Side-chain replacements in a nanobody against a Haloferax DUF7344 protein

The starting design was a nanobody (VHH) of 113 residues, and it could not be placed with confidence on its target, a DUF7344 domain-containing protein from Haloferax. All structures and outcomes described here were computed from models of the binding interface, and none was measured.

Target sequence, possibly a single domain of the protein: MVAAAPPRLDEAFDALGNVHRRRLLMGLRRRRRARLDAATRDAAGGGGRDRDRLKVELFHVHLPKLADAGFVEWNRRRGSVACGPRFDEIEPLLRFLDEDAGELSAGGCD

Starting nanobody: EVQLVESGGGVVQPGGSLRLSCVASRIIVSDSSMAWYRQTPGNQRDWLATILSNGNLIYADSVKGRFTVSRDNAKNTVYLQMNSLRPEDTALYYCRDVKRDYWGQGTLVTVSS

This is the structural model for those sequences.
């Protein structure tokens, strides 16, 4: 078939509907690839004391969800996550979020 | 050769309770994080709870307060105690060895009047 359909708006909003998924995706925009611990630090955004809980939720819920949508490539065996084949479709929204965070917060996006 | 065998599923009325068991062979359940999932037809498996190797318990928000995970190392078994069951808890329930990515065959829980 011709090029993939444009971003399905519902899939994009679903992916970005959680603060931890947004932070993780914005971190991947910069890093391209991360191990689970680094992805967890990005998803936490420098706050949050329960990193173990967030890491478990990323492993069981968030990374599989983002991988199924094609926004990340999640390798469970190696514990690594990278930009997926559909990352370009969500990147404009991530760029928009990053620009607002830069204006409002010189110290990051919490 | 590693096997996880779930049991304890059955039919129960809303508000009832069940205790699921996951008996492991060829691995020691305390050496890995062990997790419970459930699946309804046509949907992906939903994560419910994890017991870490150090004993820490982590629950999905959807079941927190109603479900409890425990481990009996002498029996090499992980349990899922399910209370206040609702019709939407009807699913096939799986045990998973997270470290080795092994899954059991599942045990069916049906909550209906």
């Amino acid at each position: 078939m011709v090029a993939a359909a444009p971003p399905r708006l519902d899939e994009a909003f679903d992916a970005l509907g959680n603060v931890h998924r947004r932070r993780l995706l914005m971190g991947l925009r910069r890093r391209r690839r991360a191990r689970l611990d680094a992805a967890t630090r990005d998803a936490a955004g420098g706050g949050g004391r329960d990193r173990d809980r967030l890491k478990v939720e990323l492993f069981h819920v968030h990374l599989p969800k983002l991988a199924d949508a094609g926004f990340v490539e999640w390798n469970r065996r190696r514990g690594s996550v990278a930009c997926g084949p559909r990352f370009d479709e969500i990147e404009p929204l991530l760029r928009f979020l990053d620009e607002d965070a830069g204006e409002l917060s010189a110290g990051g996006c919490d | 050769e590693v096997q996880l065998v779930e049991s304890g599923g059955g039919v129960v009325q809303p508000g009832g309770s069940l205790r699921l068991s996951c008996v492991a062979s060829r691995i020691i359940v305390s050496d890995s994080s062990m997790a419970w999932y459930r699946q309804t037809p046509g949907n992906q498996r939903d994560w419910l709870a994890t017991i870490l190797s150090n004993g820490n318990l982590i629950y999905a928000d959807s079941v927190k307060g109603r479900f409890t995970v425990s481990r009996d190392n002498a029996k090499n078994t992980v349990y899922l105690q399910m209370n206040s069951l609702r019709p939407e808890d009807t699913a096939l329930y799986y045990c998973r060895d997270v470290k080795r990515d092994y899954w059991g065959q599942g045990t069916l829980v049906t909550v209906s009047s």

Residues are numbered sequentially along each chain, not by an antibody scheme. Every replacement was made in the binder and judged against the current lead, meaning the best design up to that point.

1. The Val98→Gln variant was built from the starting design, and it was predicted to be the weaker binder. Neither version of this CDR3 position gave a reliable placement on the target, so there were no contacts from which to explain the difference. The starting design remained the current lead.

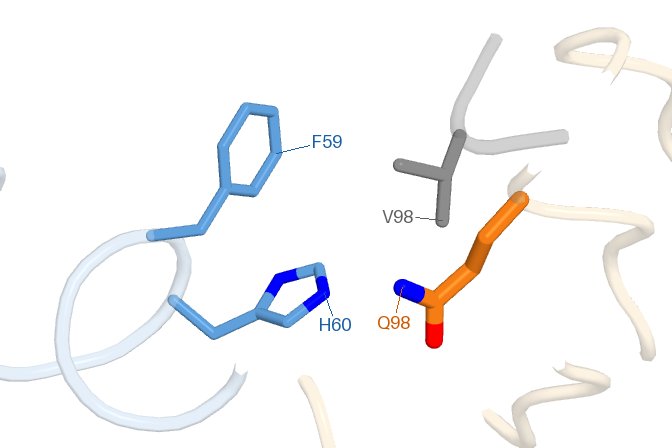
Val98→Gln near target Phe59 and His60, with the old side chain in gray, the new one in orange and target residues in blue. These views use one predicted model apiece and draw its polar contacts as dashes; the text counts only contacts that most of the models share.

2. Arg100→Tyr, also in CDR3, seemed to leave predicted affinity higher. The binder could now be placed on the target, yet Tyr100 made no consistent contact with it, so direct contacts did not explain the gain. Removing a positive charge or altering the loop's shape may have helped indirectly. This design became the current lead.

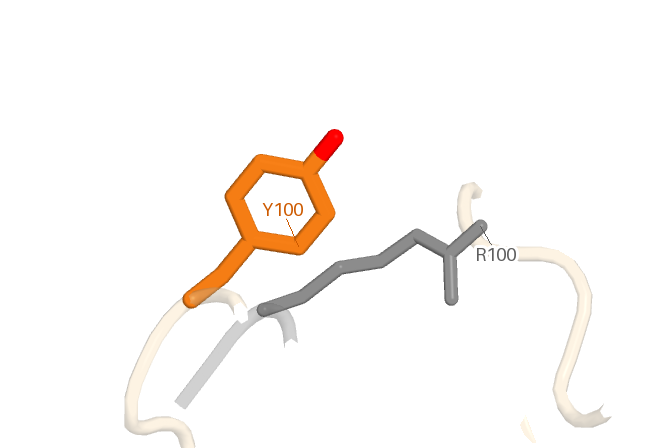
Arg100→Tyr, with no target residue near enough to be drawn.

3. Once Asn56→Ser was introduced in CDR2, the nanobody became a weaker binder in the model. Asn56 had formed a hydrogen bond to target Asp52, whereas serine found no lasting partner. Serine can also donate a hydrogen bond, but it is shorter and probably could not reach the carboxylate. Asn56 was kept.

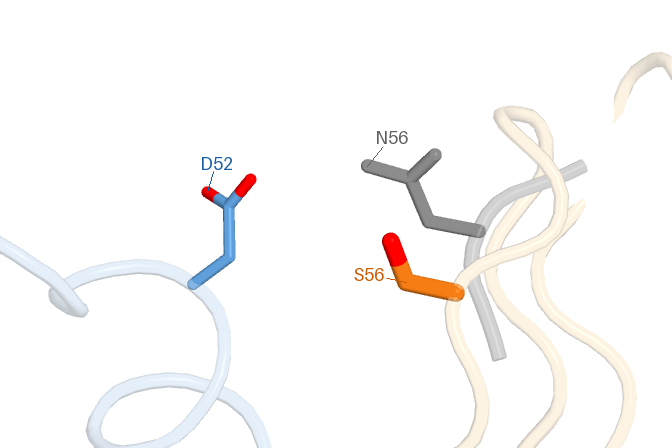
Asn56→Ser beside target Asp52.

4. With Ile58→Ser in CDR2, the binder was predicted to hold the target far less tightly. Ile58 had rested against target Arg53 and Val56, and without it the binder had no dependable position. A branched hydrocarbon suits both a valine and the aliphatic stem of an arginine, and a small polar serine presumably left that surface uncovered. The replacement was dropped.

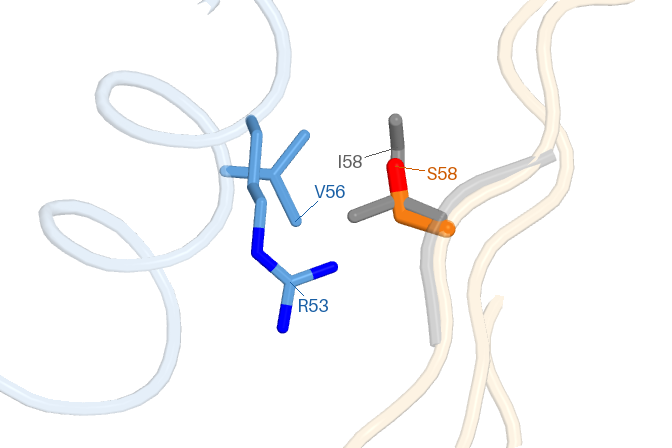
Ile58→Ser laid onto the earlier design's pose, with target Arg53 and Val56.

5. The Thr50→Ser variant was built from the current lead and was computed to be much the weaker binder. Thr50, in CDR2, had made a hydrogen bond to target His60, while the variant could not be placed reliably. Serine keeps the hydroxyl and lacks only a methyl group, which suggested that threonine's branch filled space or held the hydroxyl in position. Thr50 stayed.

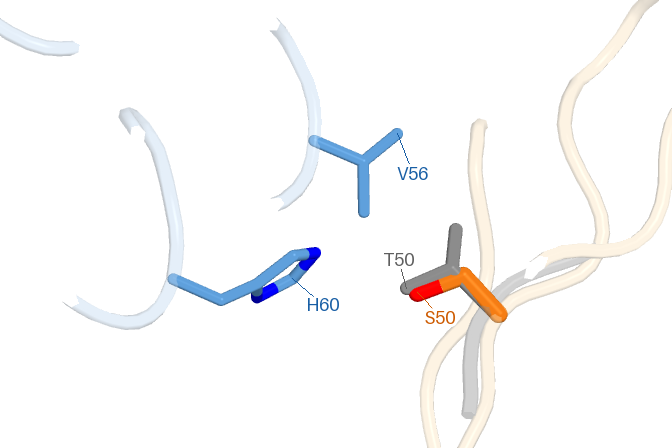
Thr50→Ser laid onto the earlier design's pose, with target Val56 and His60.

6. Thr50→Lys appeared to leave modelled affinity far lower. The arrangement in which Thr50 bonded to target His60 gave way to an uncertain one. A long, flexible, charged side chain probably could not fit where the compact threonine had sat, and the current lead was unchanged.

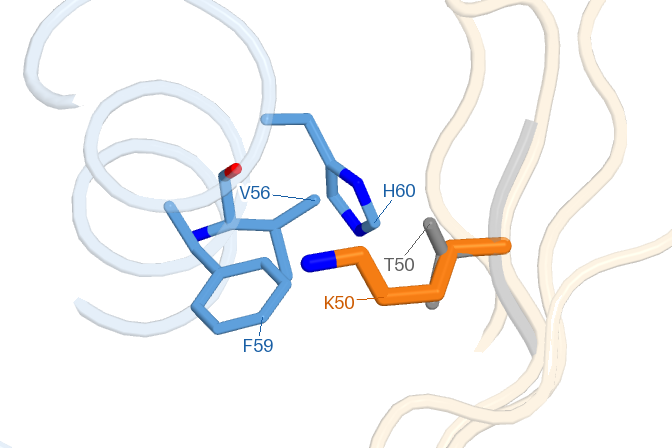
Thr50→Lys laid onto the earlier design's pose, with target Val56, Phe59 and His60.

7. Once Leu52→Tyr was introduced in CDR2, the nanobody was predicted to become a much weaker binder. Leu52 had lain against target Asp52, but with tyrosine no clear binding mode emerged. The larger, rigid ring may have been too bulky so close to the target helix. Leu52 was retained.

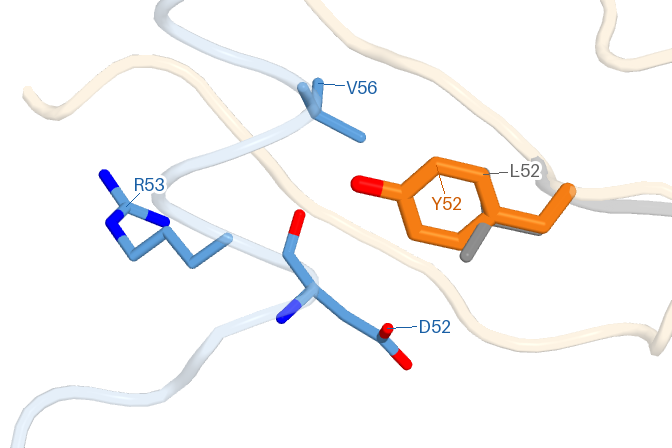
Leu52→Tyr laid onto the earlier design's pose, with target Asp52, Arg53 and Val56.

8. With Ile58→Val, the binder appeared in the model to bind about as tightly as before. Valine preserved the packing against target Arg53 and Val56, although binder Leu52 lost its contact with target Asp52. Set beside the serine result, this suggested that a branched nonpolar side chain mattered more here than its exact length. With no clear gain, Ile58 stayed.

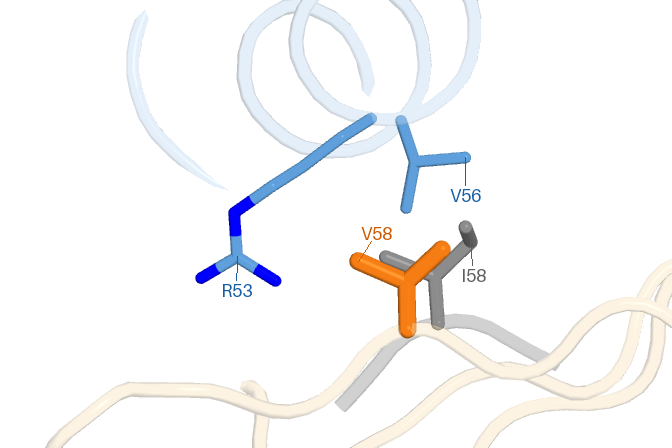
Ile58→Val beside target Arg53 and Val56.

9. The Ala35→Gly variant, altered in CDR1, was predicted to be by far the weaker binder. Ala35 had only grazed target His60, yet the variant had no well-defined position on the target. So light a contact hardly explained the loss; glycine's flexibility may instead have loosened the binder's own structure. Alanine was kept.

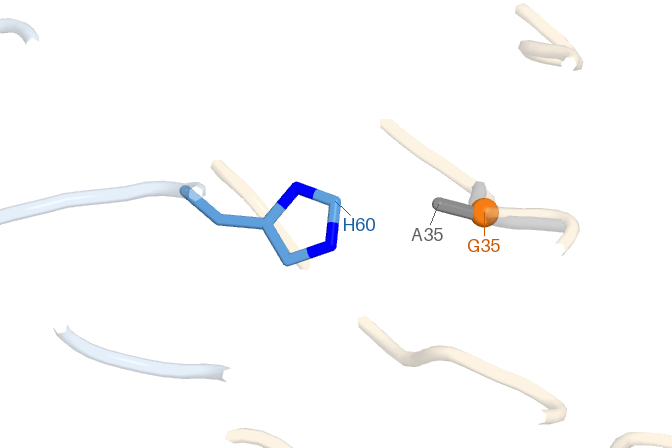
Ala35→Gly laid onto the earlier design's pose, with target His60.

10. Asp101→Glu, in CDR3, seemed to leave predicted affinity much lower. Asp101 had formed a salt bridge with Arg76 in a target loop, and with glutamate the placement of the binder became uncertain. Since the charge was the same, the extra methylene probably put the carboxylate in a less useful spot. The current lead stood.

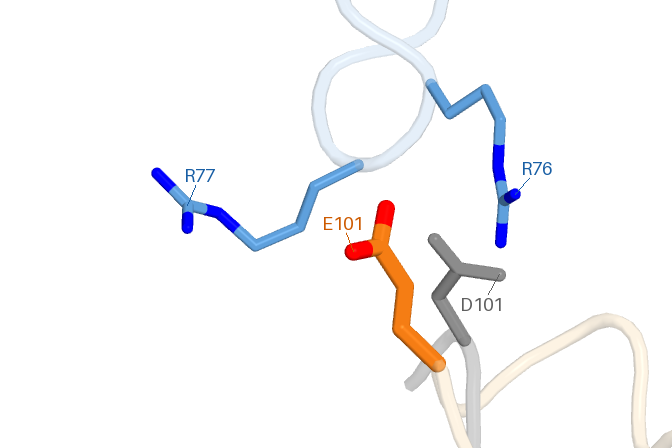
Asp101→Glu near target Arg76 and Arg77.

11. Once Arg96→Asp was introduced in CDR3, computed binding became far weaker. Arg96 had sat close to target Arg76, a pairing of like charges, but reversing the charge left no trustworthy model of the complex. Charge alone therefore seemed a poor guide: aspartate may have been too short to fill the site, or too costly to shield from water. It was not carried forward.

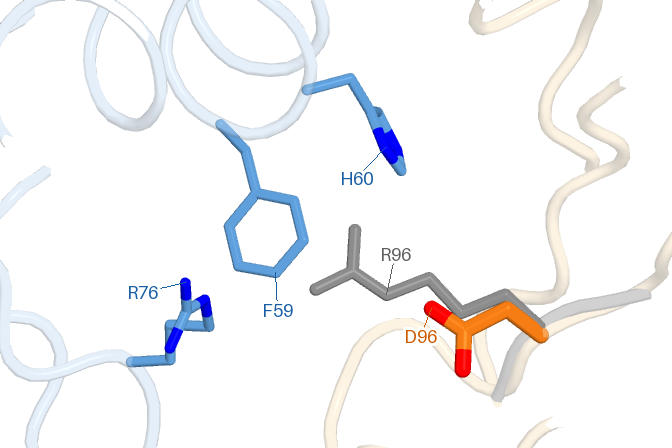
Arg96→Asp laid onto the earlier design's pose, with target Phe59, His60 and Arg76.

12. With Val98→Gln, now made alongside Tyr100, the binder was predicted to bind more tightly. Both side chains lay against target Phe59, so the contacts gave no clear reason, though the longer glutamine may have covered the ring better. The same replacement had been unfavorable in the starting design, showing that its effect depended on the surrounding sequence. This design became the current lead.

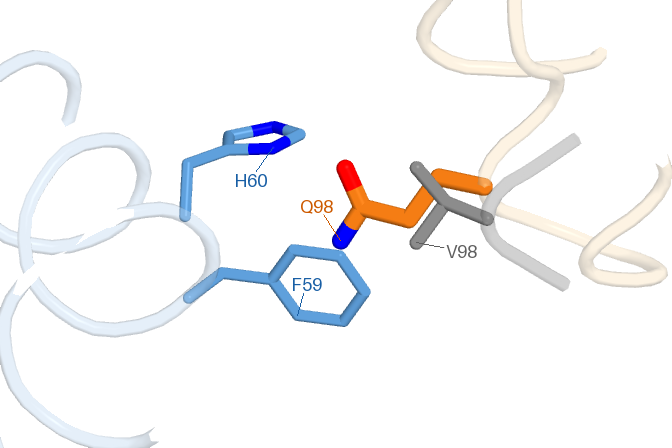
Val98→Gln beside target Phe59 and His60.

13. The Asn56→Tyr variant was built from this new lead and was modelled as a far weaker binder. Asn56 had supplied a hydrogen bond to target Asp52, and the variant found no convincing position. With both smaller serine and larger tyrosine faring worse, the site seemed to favor the reach and geometry of the asparagine amide, which was retained.

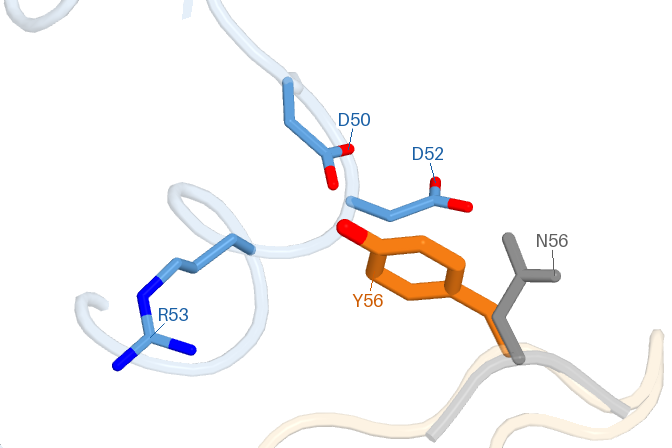
Asn56→Tyr laid onto the earlier design's pose, with target Asp50, Asp52 and Arg53.

14. Arg96→Phe appeared to leave predicted affinity higher. Arginine had touched target Phe59 while holding its charge near target Arg76. Phenylalanine nestled against target Phe59, His60 and Arg76 together. A neutral aromatic ring likely removed the repulsion while supplying bulk that aspartate had lacked, and such rings pair well with other rings and with arginine. Phe96 joined Gln98 and Tyr100 in the current lead.

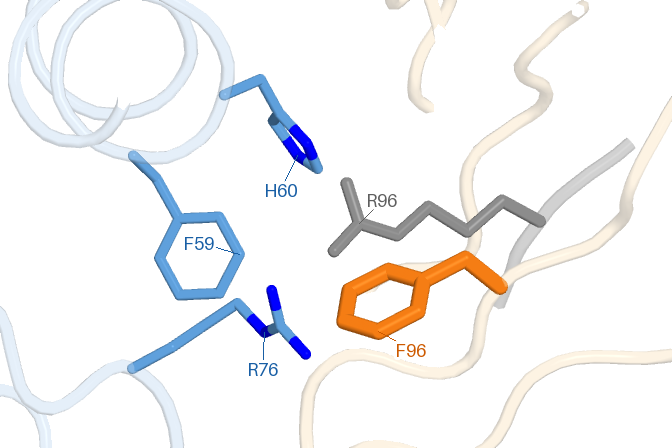
Arg96→Phe among target Phe59, His60 and Arg76.

15. Once Gln98→Asn was introduced, the nanobody became a much weaker binder by prediction. Asparagine still met target Phe59, as glutamine had, so no lost contact accounted for the drop. Valine and asparagine are both shorter than glutamine, which hinted that reach mattered in this setting. Gln98 was kept.

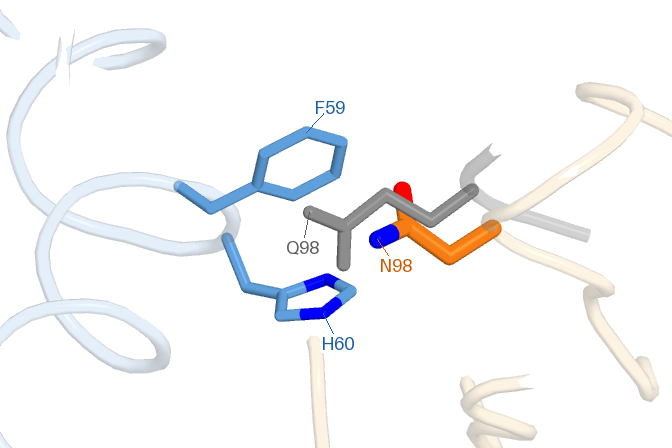
Gln98→Asn beside target Phe59 and His60.

16. With Leu52→Arg, the binder was expected to bind far less tightly. Leucine had packed against target Asp52 and Val56. Arginine kept the Asp52 contact and added a salt bridge there, but it lost target Val56 and brought its charge near target Lys55. The new ion pair apparently could not repay those costs. As with tyrosine, a larger and more polar residue fared worse, and leucine stayed.

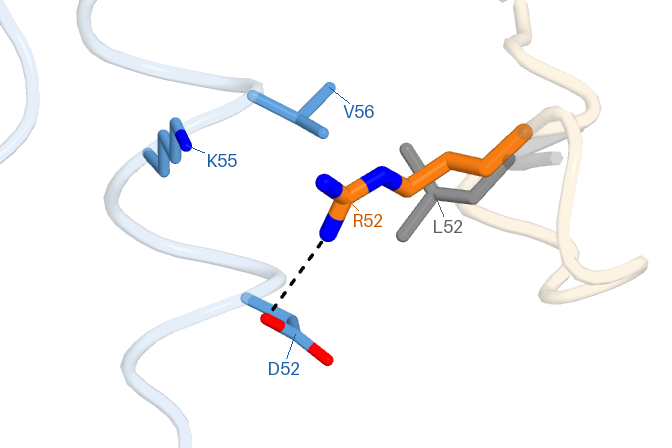
Leu52→Arg beside target Asp52, Lys55 and Val56.

17. The Asp101→Glu variant was built again, now with Phe96 and Gln98 present, and was predicted to be the weaker binder. Aspartate had formed the salt bridge with target Arg76 and leaned on target Arg77. Glutamate merely rested against Arg76, and binder Phe96 lost its own contact with that residue. The longer acid seemed to disturb both the ion pair and the nearby packing, so Asp101 remained.

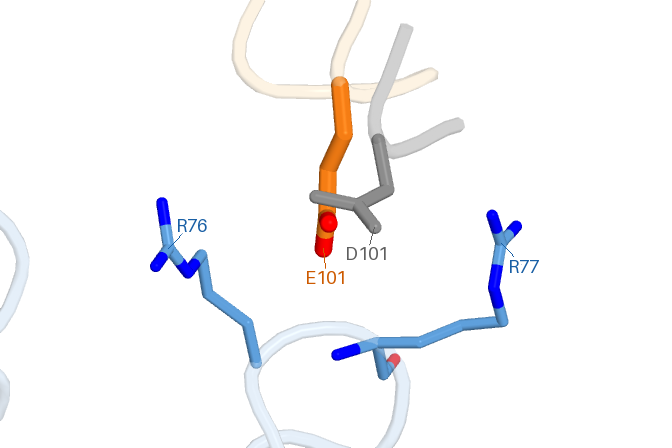
Asp101→Glu beside target Arg76 and Arg77.

18. Thr50→Val seemed to leave computed affinity lower. Valine, nearly the same shape as threonine, kept the packing against target Val56 but could not hydrogen-bond to target His60. Nearby, contact with target Asp52 passed from binder Leu52 to binder Ile58. Together with the serine result, this suggested that both the hydroxyl and the methyl of threonine contributed. Thr50 was retained.

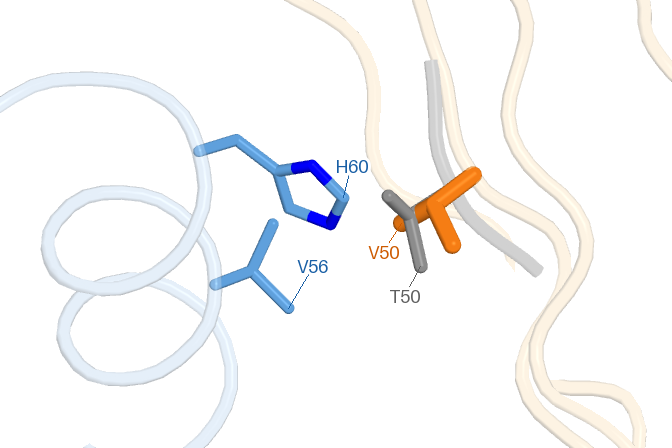
Thr50→Val beside target Val56 and His60.

19. Once Thr50→Arg was introduced, the nanobody became a far weaker binder in the prediction. Threonine had engaged target Val56 and His60, whereas the arginine variant could not be positioned with any certainty. As with lysine, a long cationic side chain probably overfilled the site. The current lead was unchanged.

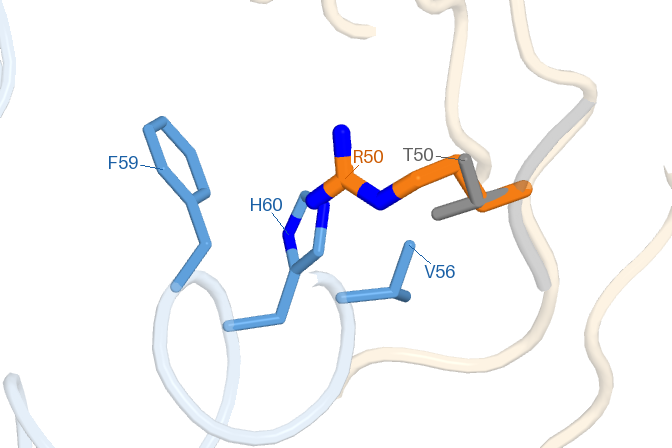
Thr50→Arg laid onto the earlier design's pose, with target Val56, Phe59 and His60.

The best design overall was design 14, carrying Arg96→Phe/Val98→Gln/Arg100→Tyr. It was predicted to bind far better than the starting design, and its interface was modelled with moderate confidence.

Final nanobody: EVQLVESGGGVVQPGGSLRLSCVASRIIVSDSSMAWYRQTPGNQRDWLATILSNGNLIYADSVKGRFTVSRDNAKNTVYLQMNSLRPEDTALYYCFDQKYDYWGQGTLVTVSS

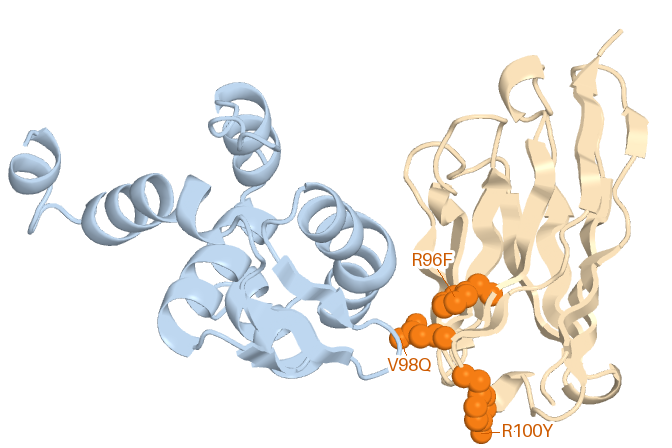
The whole final complex, with the target in pale blue, the binder in pale orange and the side chains that differ from the start as orange spheres.

The predictions favored a binder that covered the target's helical surface from Asp52 to Val61 and reached its loop at Arg76 and Arg77. Several untested binder residues contributed: Tyr37 hydrogen-bonded to target His60, Gln44 to target Asp68, and Trp47 lay across target Val56, His60 and Val61. Target Arg53 was held by a backbone hydrogen bond with binder Tyr59 and a salt bridge with binder Asp61.

In the binder's CDR2, the models preferred closely fitted side chains: threonine at 50 for target Val56 and His60, leucine at 52 and asparagine at 56 around target Asp52, and isoleucine or valine at 58 against target Arg53 and Val56. In CDR3 they favored phenylalanine at 96 among target Phe59, His60 and Arg76, and the short acid aspartate at 101 for target Arg76. Tyrosine at 100 helped without a steady contact, and once it was present, glutamine was preferred at 98 against target Phe59.

The predictions argued against long or bulky replacements at binder positions 50, 52 and 56, a charged residue at 96, glycine at 35 and serine at 58. They also disfavored the seemingly conservative Thr50→Ser, Gln98→Asn and Asp101→Glu, each of which kept the functional group and differed by just one carbon.